The binder, an antibody Fv, covers a patch of strands and lysine-rich loops on a bacterial DUF2188 domain-containing protein.

Target sequence: MSKNIHITPREKGWAVKIEGNQKASKVLPTQQEAIEAGRQKAKDNHSELLIHSKDGKINRRDSFGNDNFPPRG

Starting design: VH: QVQLVQSGAEVKKPGASVKVSCKASGYSSTSNFIHWVRQAPGQGLEWMGYINPADGETKYNEKFRGKATMTSDTSASTAYMELSSLRSDDTAVYYCARSTDDSDAYAYWGQGTTVTVSS VL: DIVMTQSPSTLSASVGDRVTITCKASQDIITDLAWYQQKPGKAPKLLISDASKLESGVPSRFSGSGSGTEFTLTISSLQPDDFATYFCQQILGLPSTFGQGTKLEIK

In silico complex, binder last:
Amino acid sequence: MSKNIHITPREKGWAVKIEGNQKASKVLPTQQEAIEAGRQKAKDNHSELLIHSKDGKINRRDSFGNDNFPPRG
Amino acid sequence: QVQLVQSGAEVKKPGASVKVSCKASGYSSTSNFIHWVRQAPGQGLEWMGYINPADGETKYNEKFRGKATMTSDTSASTAYMELSSLRSDDTAVYYCARSTDDSDAYAYWGQGTTVTVSS
Amino acid sequence: DIVMTQSPSTLSASVGDRVTITCKASQDIITDLAWYQQKPGKAPKLLISDASKLESGVPSRFSGSGSGTEFTLTISSLQPDDFATYFCQQILGLPSTFGQGTKLEIK
Repeated sequence: MSKNIHITPREKGWAVKIEGNQKASKVLPTQQEAIEAGRQKAKDNHSELLIHSKDGKINRRDSFGNDNFPPRG
Repeated sequence: QVQLVQSGAEVKKPGASVKVSCKASGYSSTSNFIHWVRQAPGQGLEWMGYINPADGETKYNEKFRGKATMTSDTSASTAYMELSSLRSDDTAVYYCARSTDDSDAYAYWGQGTTVTVSS
Repeated sequence: DIVMTQSPSTLSASVGDRVTITCKASQDIITDLAWYQQKPGKAPKLLISDASKLESGVPSRFSGSGSGTEFTLTISSLQPDDFATYFCQQILGLPSTFGQGTKLEIK
């Protein structure tokens, strides 16, 4: 199962959280740095990158493509 | 070993102000925020806001904007919350609480300061 | 604001019972949830962070589970010291918000 990646606010910085994990895989000083790190993980997982604002709402979803080989063929 | 000690109970008249203190001992972190939490009599817990003692950054729950002012004195390891224009519905226990480097959950709580506003 | 709803509001139980308290978030909070115990006249005490991480010094009969929008606190065998009020808290977004509380009473 592909696991989505969340970029979530912390008191100090921004967390890159893989769904199912209890702890952030990385906490980075800026949202942009966390987004860049999370993008690569979502690409590797073929999943979504879910970016949260400071109020906790998901305000951006980036999909890193399912490989739809039979449907495309 | 981290301990948060708050100032004592206060009885105030409507319209007055009160300043509650929260002194940290065994704590030297510039990375841990001090949160303020209100509990009205017989009620649940309400987050009021935080202050980052390292740089003075604050964030307020919109419900308390204009009512509460949070400050800190790093040299005294003390955070303060001032409540202005007190009303009877400001009667509550006010807690300070602290996160840790490992989690934003509140592992440390002050003993609470009861503020009673009555005519 | 993210609304946290606890159920039940009051729970009556006997020593030795297994009890479960539920907390629902109005949106996905992943695992950014804490559980607190509060006794009358005392400050809240952190029991569980990150939905399931038991805090140091908390008895192992306490456990937390869940992710997303539904979370549970379980006490496997209730002890006399466990009669208290319990609160969940989401710490994902500002303002941080608490559930309304669950009062656990002796039957």

All structures and outcomes here are computed by structure prediction rather than measured. Binder residues are marked heavy or light and numbered sequentially along each chain. Each mutant is made from, and compared with, the baseline: the best design so far, initially the starting design.

## Mutant 1

Heavy Ser99 hydrogen-bonds to target Glu11, heavy Asp104 contacts target Arg10 and Glu11, and light Ile30 rests against target His6. What does heavy Ser99→Asn/heavy Asp104→Arg/light Ile30→His do?

Prediction: It is predicted to impair binding greatly. No reliable pose emerges, and no single mutation can be blamed.

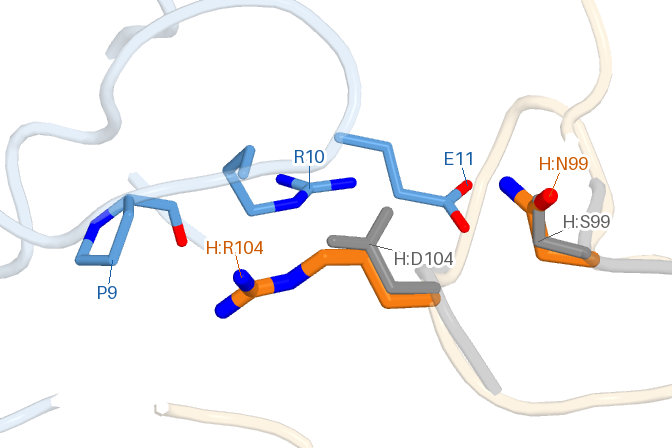
Heavy Asp104→Arg/Ser99→Asn is overlaid on the baseline pose (old side chains gray, new orange), with target Pro9, Arg10 and Glu11 in blue. In every panel, a dashed line is a polar contact in that particular model; the discussion ignores those that don't recur across predictions.

## Mutant 2

Heavy Asp102, in CDR-H3, only grazes target Arg10. How does heavy Asp102→Pro fare?

Prediction: The mutation is predicted to be strongly deleterious, leaving the binder's placement uncertain. Proline restricts the backbone and may distort the loop carrying heavy Ser99 and Asp104.

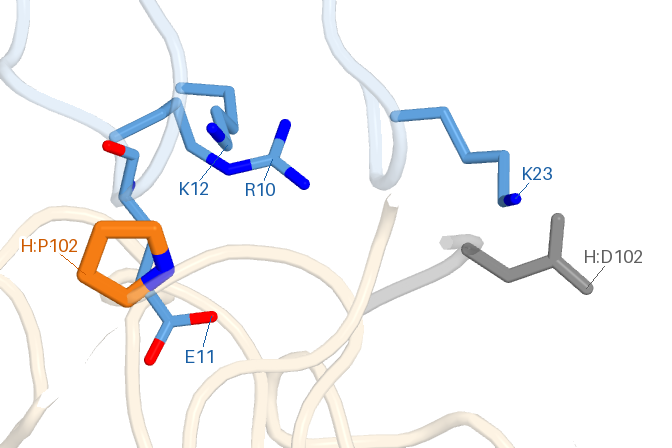
Heavy Asp102→Pro is overlaid on the baseline pose, with target Arg10, Glu11 and Lys12.

## Mutant 3

Heavy Ser99 and Asp104 both hydrogen-bond to target Glu11, while light Ile30 meets target His6. What follows from heavy Ser99→Gly/heavy Asp104→Tyr/light Ile30→Gln?

Prediction: Binding is predicted to be severely impaired, with no dependable pose. Glycine lacks serine's hydroxyl, one of several possible causes.

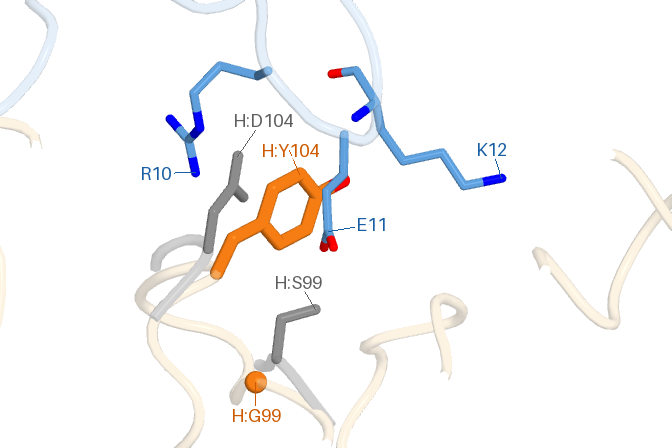
Heavy Asp104→Tyr/Ser99→Gly is overlaid on the baseline pose, with target Arg10, Glu11 and Lys12.

## Mutant 4

Heavy Phe33 lies against target Glu11 and Lys12, heavy Asp104 bonds to the target Glu11 backbone, and light Gly93 skims target Lys54 through Gly56. What of heavy Phe33→Tyr/heavy Asp104→Arg/light Gly93→Asn?

Prediction: The set is predicted to be deleterious. In a shifted pose, the tyrosine hydrogen-bonds to target Lys54 and the arginine meets target Pro9 and Arg10. Light Gln27, Leu92 and Leu94 lose contacts with target Gly56 or Lys54, which may outweigh the gains.

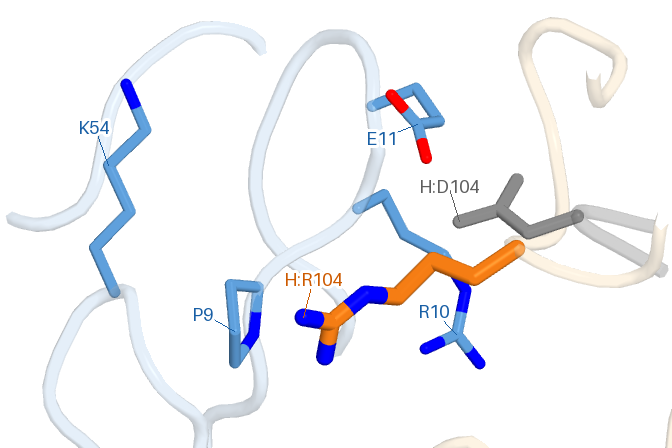
Heavy Asp104→Arg is shown with target Pro9, Arg10, Glu11 and Lys54.

## Mutant 5

Light Ile30 contacts target His6, light Asp32 forms a salt bridge with target Lys17, and light Leu94 shares a backbone hydrogen bond with target Lys54. What does light Ile30→Ser/Asp32→Gln/Leu94→Asn do?

Prediction: It is predicted to impair binding sharply, and the pose is unresolved. Neutral glutamine cannot keep the salt bridge, though the other mutations may also contribute.

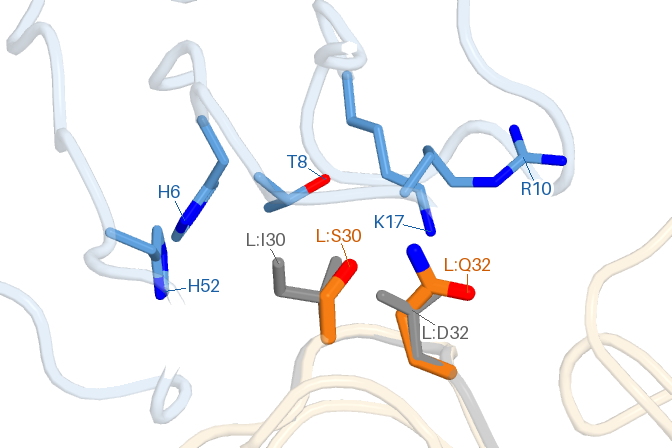
Light Asp32→Gln/Ile30→Ser is overlaid on the baseline pose, with target His6, Thr8 and Lys17.

## Mutant 6

Heavy Phe33 contacts target Glu11 and Lys12, heavy His35 hydrogen-bonds to that glutamate, and heavy Asn52 has no consistent partner. How does heavy Phe33→Asn/His35→Leu/Asn52→Asp compare?

Prediction: The combination is predicted to be highly deleterious and gives no trustworthy pose. Losing both rings plausibly dismantles the site that holds target Glu11.

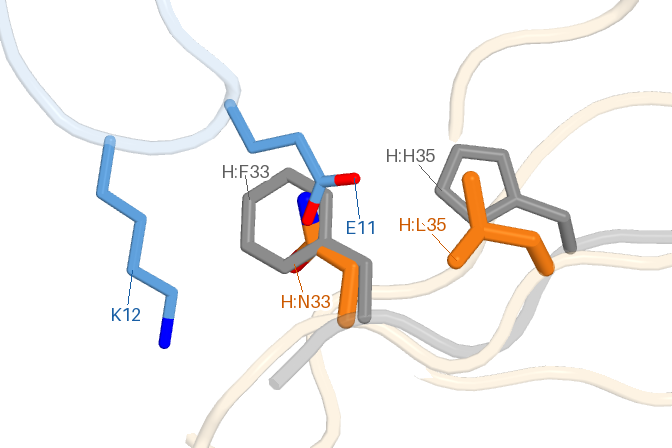
Heavy Phe33→Asn/His35→Leu is shown with target Glu11 and Lys12.

## Mutant 7

Heavy Phe33, in CDR-H1, sits against target Glu11 and Lys12. What does heavy Phe33→Thr do alone?

Prediction: This one mutation is predicted to impair binding greatly. The binder cannot be placed reliably, suggesting that a small polar side chain cannot replace the broad aromatic surface.

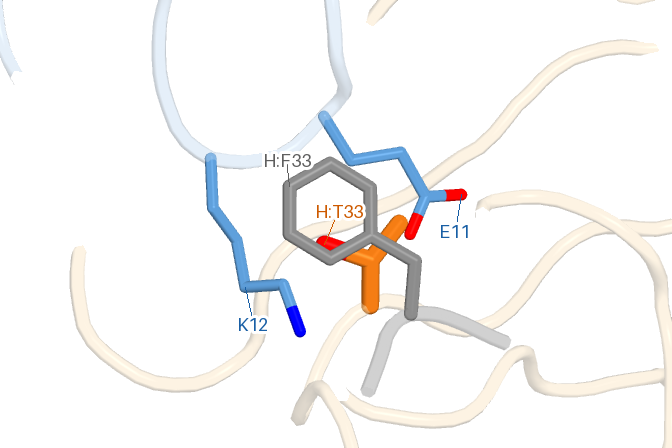
Heavy Phe33→Thr is shown with target Glu11 and Lys12.

## Mutant 8

Light Ile30, in CDR-L1, leans on His6 in a target strand. What about light Ile30→Tyr?

Prediction: Tyrosine is predicted to be strongly deleterious, with no settled pose. Its ring may be too bulky for the space against the strand.

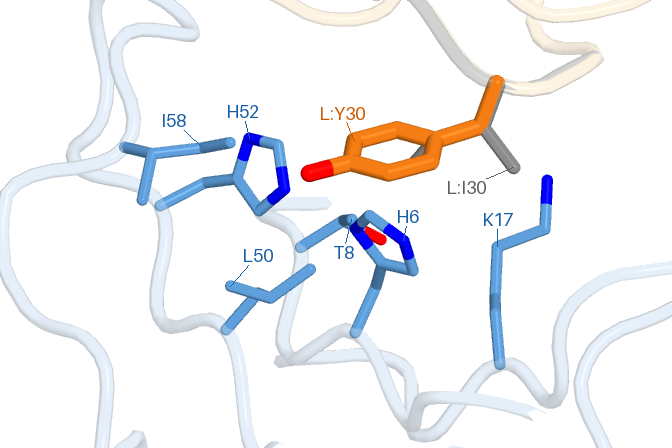
Light Ile30→Tyr is overlaid on the baseline pose, with target His6, Thr8, Lys17 and His52.

## Mutant 9

Heavy Ser31 brushes target Lys12, heavy Asn52 lacks a stable contact, and light Lys53 sits near the like-charged target Lys23. What follows from heavy Ser31→Glu/heavy Asn52→Trp/light Lys53→Asp?

Prediction: Binding is predicted to be severely impaired, and no convincing pose forms. Acids near lysines look complementary, so tryptophan's bulk is a suspect, but it is not tested alone.

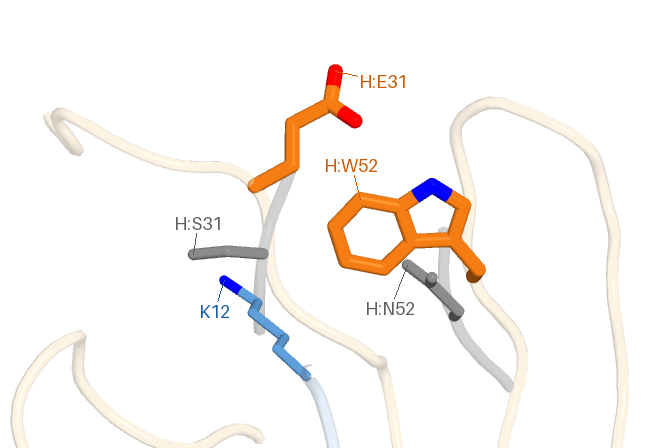
Heavy Ser31→Glu/Asn52→Trp is shown with target Lys12.

## Mutant 10

Heavy Pro53, in CDR-H2, makes no lasting target contact. What does heavy Pro53→Ser do?

Prediction: It is predicted to be neutral, so the starting design remains the baseline. Serine also finds no partner. Heavy Asp101 gains a salt bridge with target Lys12 while light Ser52 loses its hydrogen bond to target Gln22, perhaps an even trade.

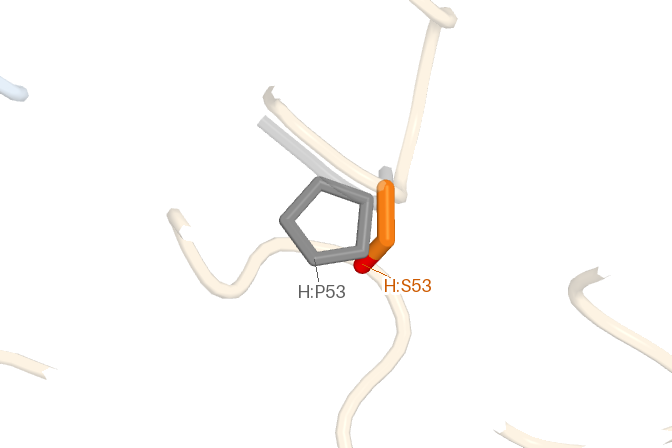
Heavy Pro53→Ser is shown with no target residue close enough to draw.

## Mutant 11

Heavy Asn52, also in CDR-H2, has no regular partner on the target. How does heavy Asn52→Asp fare alone?

Prediction: It is predicted to improve binding and enters the baseline. The aspartate forms a salt bridge with target Lys12, and the heavy Phe33 backbone gains a hydrogen bond to target Glu11. Adding complementary charge without bulk probably explains the gain, and points to the other two mutations as the trouble in mutant 6.

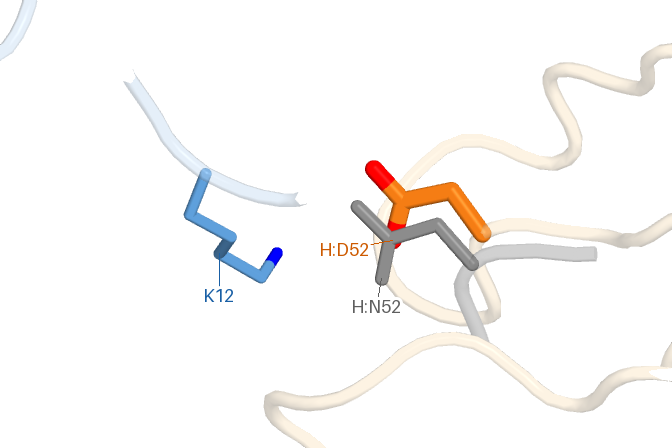
Heavy Asn52→Asp is shown with target Lys12.

## Mutant 12

Light Ile30 presents a nonpolar side chain to target His6. What is the effect of light Ile30→Asn?

Prediction: The mutation is predicted to be deleterious. Asparagine still meets target His6 and adds a hydrogen bond to the target Gly20 backbone, while light Thr31 also gains contacts. These gains do not explain the result; partly burying a polar amide may cost more than they return.

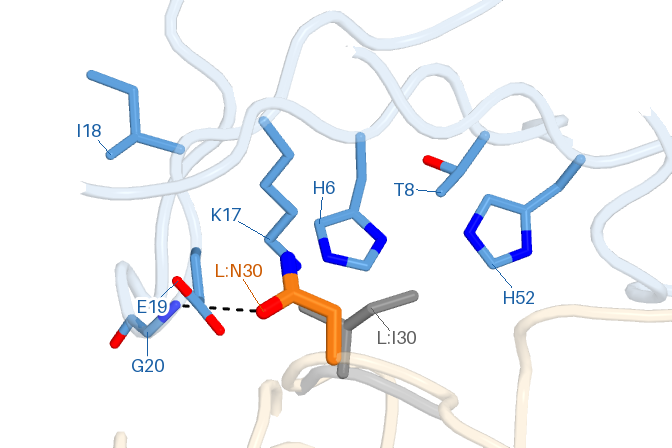
Light Ile30→Asn is shown with target His6, Lys17 and Gly20.

## Mutant 13

Heavy Asn32 grazes target Glu11, light Asp32 pairs with target Lys17, and light Ser52 now just reaches target Gln22. What of heavy Asn32→Tyr/light Asp32→Pro/light Ser52→Pro?

Prediction: Together they are predicted to impair binding greatly, leaving the pose in doubt. Losing the salt bridge and stiffening two loops could both contribute.

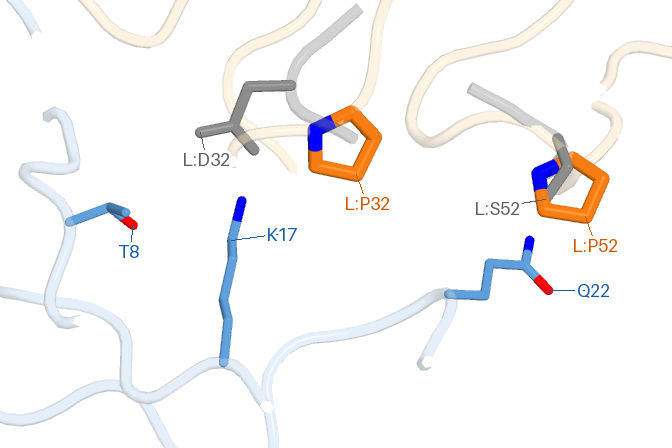
Light Asp32→Pro/Ser52→Pro is overlaid on the baseline pose, with target Thr8, Lys17 and Gln22.

## Mutant 14

Heavy Ser99 bonds to target Glu11, heavy Asp104 now forms a salt bridge with target Arg10, and light Ser52 brushes target Gln22. What does heavy Ser99→His/heavy Asp104→Gln/light Ser52→His do?

Prediction: This mutant is predicted to be highly deleterious and has no reliable placement. Crowding near target Glu11 and the lost charge pair are plausible causes.

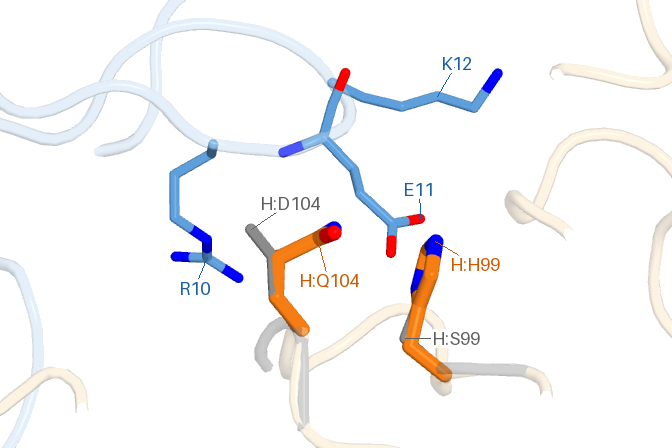
Heavy Asp104→Gln/Ser99→His is overlaid on the baseline pose, with target Arg10, Glu11 and Lys12.

## Mutant 15

Heavy Ser28 has no consistent contact, heavy Asp52 pairs with target Lys12, and light Lys53 faces target Lys23. How does heavy Ser28→Thr/heavy Asp52→Asn/light Lys53→Ser compare?

Prediction: The set is predicted to be beneficial and becomes the baseline. Heavy Thr28 and the restored heavy Asn52 hold no stable contact, so that bridge to target Lys12 is gone. Light Ser53 only skims target Lys23, which now forms a salt bridge with light Asp50. Relief of lysine–lysine repulsion is the likeliest reason, although no mutant isolates it.

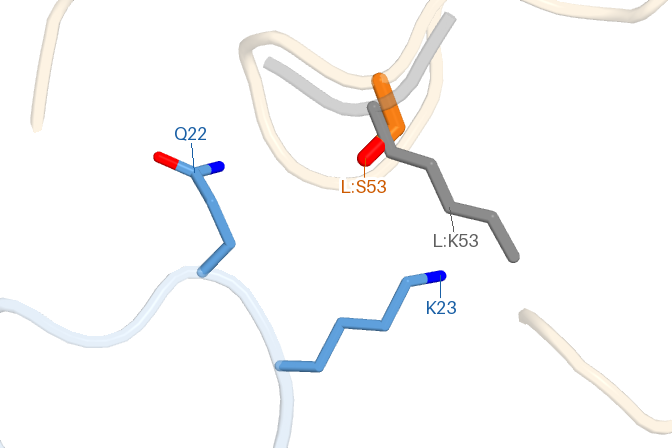
Light Lys53→Ser is shown with target Gln22 and Lys23.

## Mutant 16

Light Leu92, in CDR-L3, nestles against target Thr8 and Gly56. What follows from light Leu92→Tyr?

Prediction: Binding is predicted to be greatly impaired. Tyrosine hydrogen-bonds to target His52 and the Gly56 backbone but leaves Thr8. The salt bridges to target Arg10 and Lys23 and the backbone bond to target Lys54 disappear, suggesting that the larger ring unsettles the wider interface.

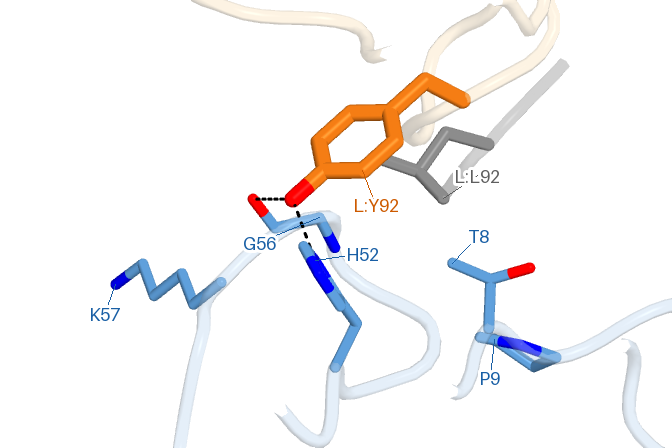
Light Leu92→Tyr is shown with target Thr8, His52 and Gly56.

## What the target wants

Mutant 15 is the best overall, differing from the start by heavy Ser28→Thr/light Lys53→Ser. It is predicted to bind far better than the start, with moderate confidence in the modelled interface.

Final design: VH: QVQLVQSGAEVKKPGASVKVSCKASGYTSTSNFIHWVRQAPGQGLEWMGYINPADGETKYNEKFRGKATMTSDTSASTAYMELSSLRSDDTAVYYCARSTDDSDAYAYWGQGTTVTVSS VL: DIVMTQSPSTLSASVGDRVTITCKASQDIITDLAWYQQKPGKAPKLLISDASSLESGVPSRFSGSGSGTEFTLTISSLQPDDFATYFCQQILGLPSTFGQGTKLEIK

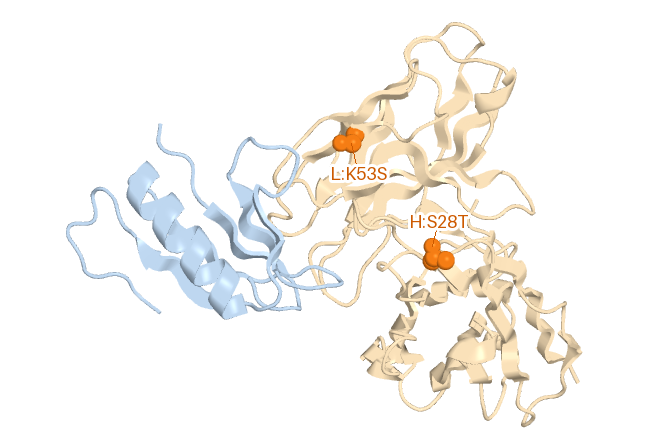
The whole final complex is shown with the target pale blue, the binder pale orange and side chains that differ from the start as orange spheres.

Around target Arg10 and Glu11, the predictions favor an aromatic heavy Phe33, hydrogen-bonding heavy His35 and Ser99, and an acidic heavy Asp104, though the last three are changed only in combinations. Against target His6 and Thr8 they favor the aliphatic light Ile30 and Leu92, while light Gln27 and Leu94 hold the backbone of target Gly56 and Lys54.

The target's lysines appear to suit well-placed acids: light Asp32 for target Lys17, and light Asp50 for target Lys23, with a small neutral residue at light 53. Heavy Asp52 opposite target Lys12 is predicted to help on its own, although the best design does without it.

The predictions argue against tyrosine at light 30 or 92, asparagine at light 30, a small polar residue at heavy 33, proline at heavy 102 and, probably, positive charge at light 53. Extra hydrogen bonds alone do not mean better predicted binding here.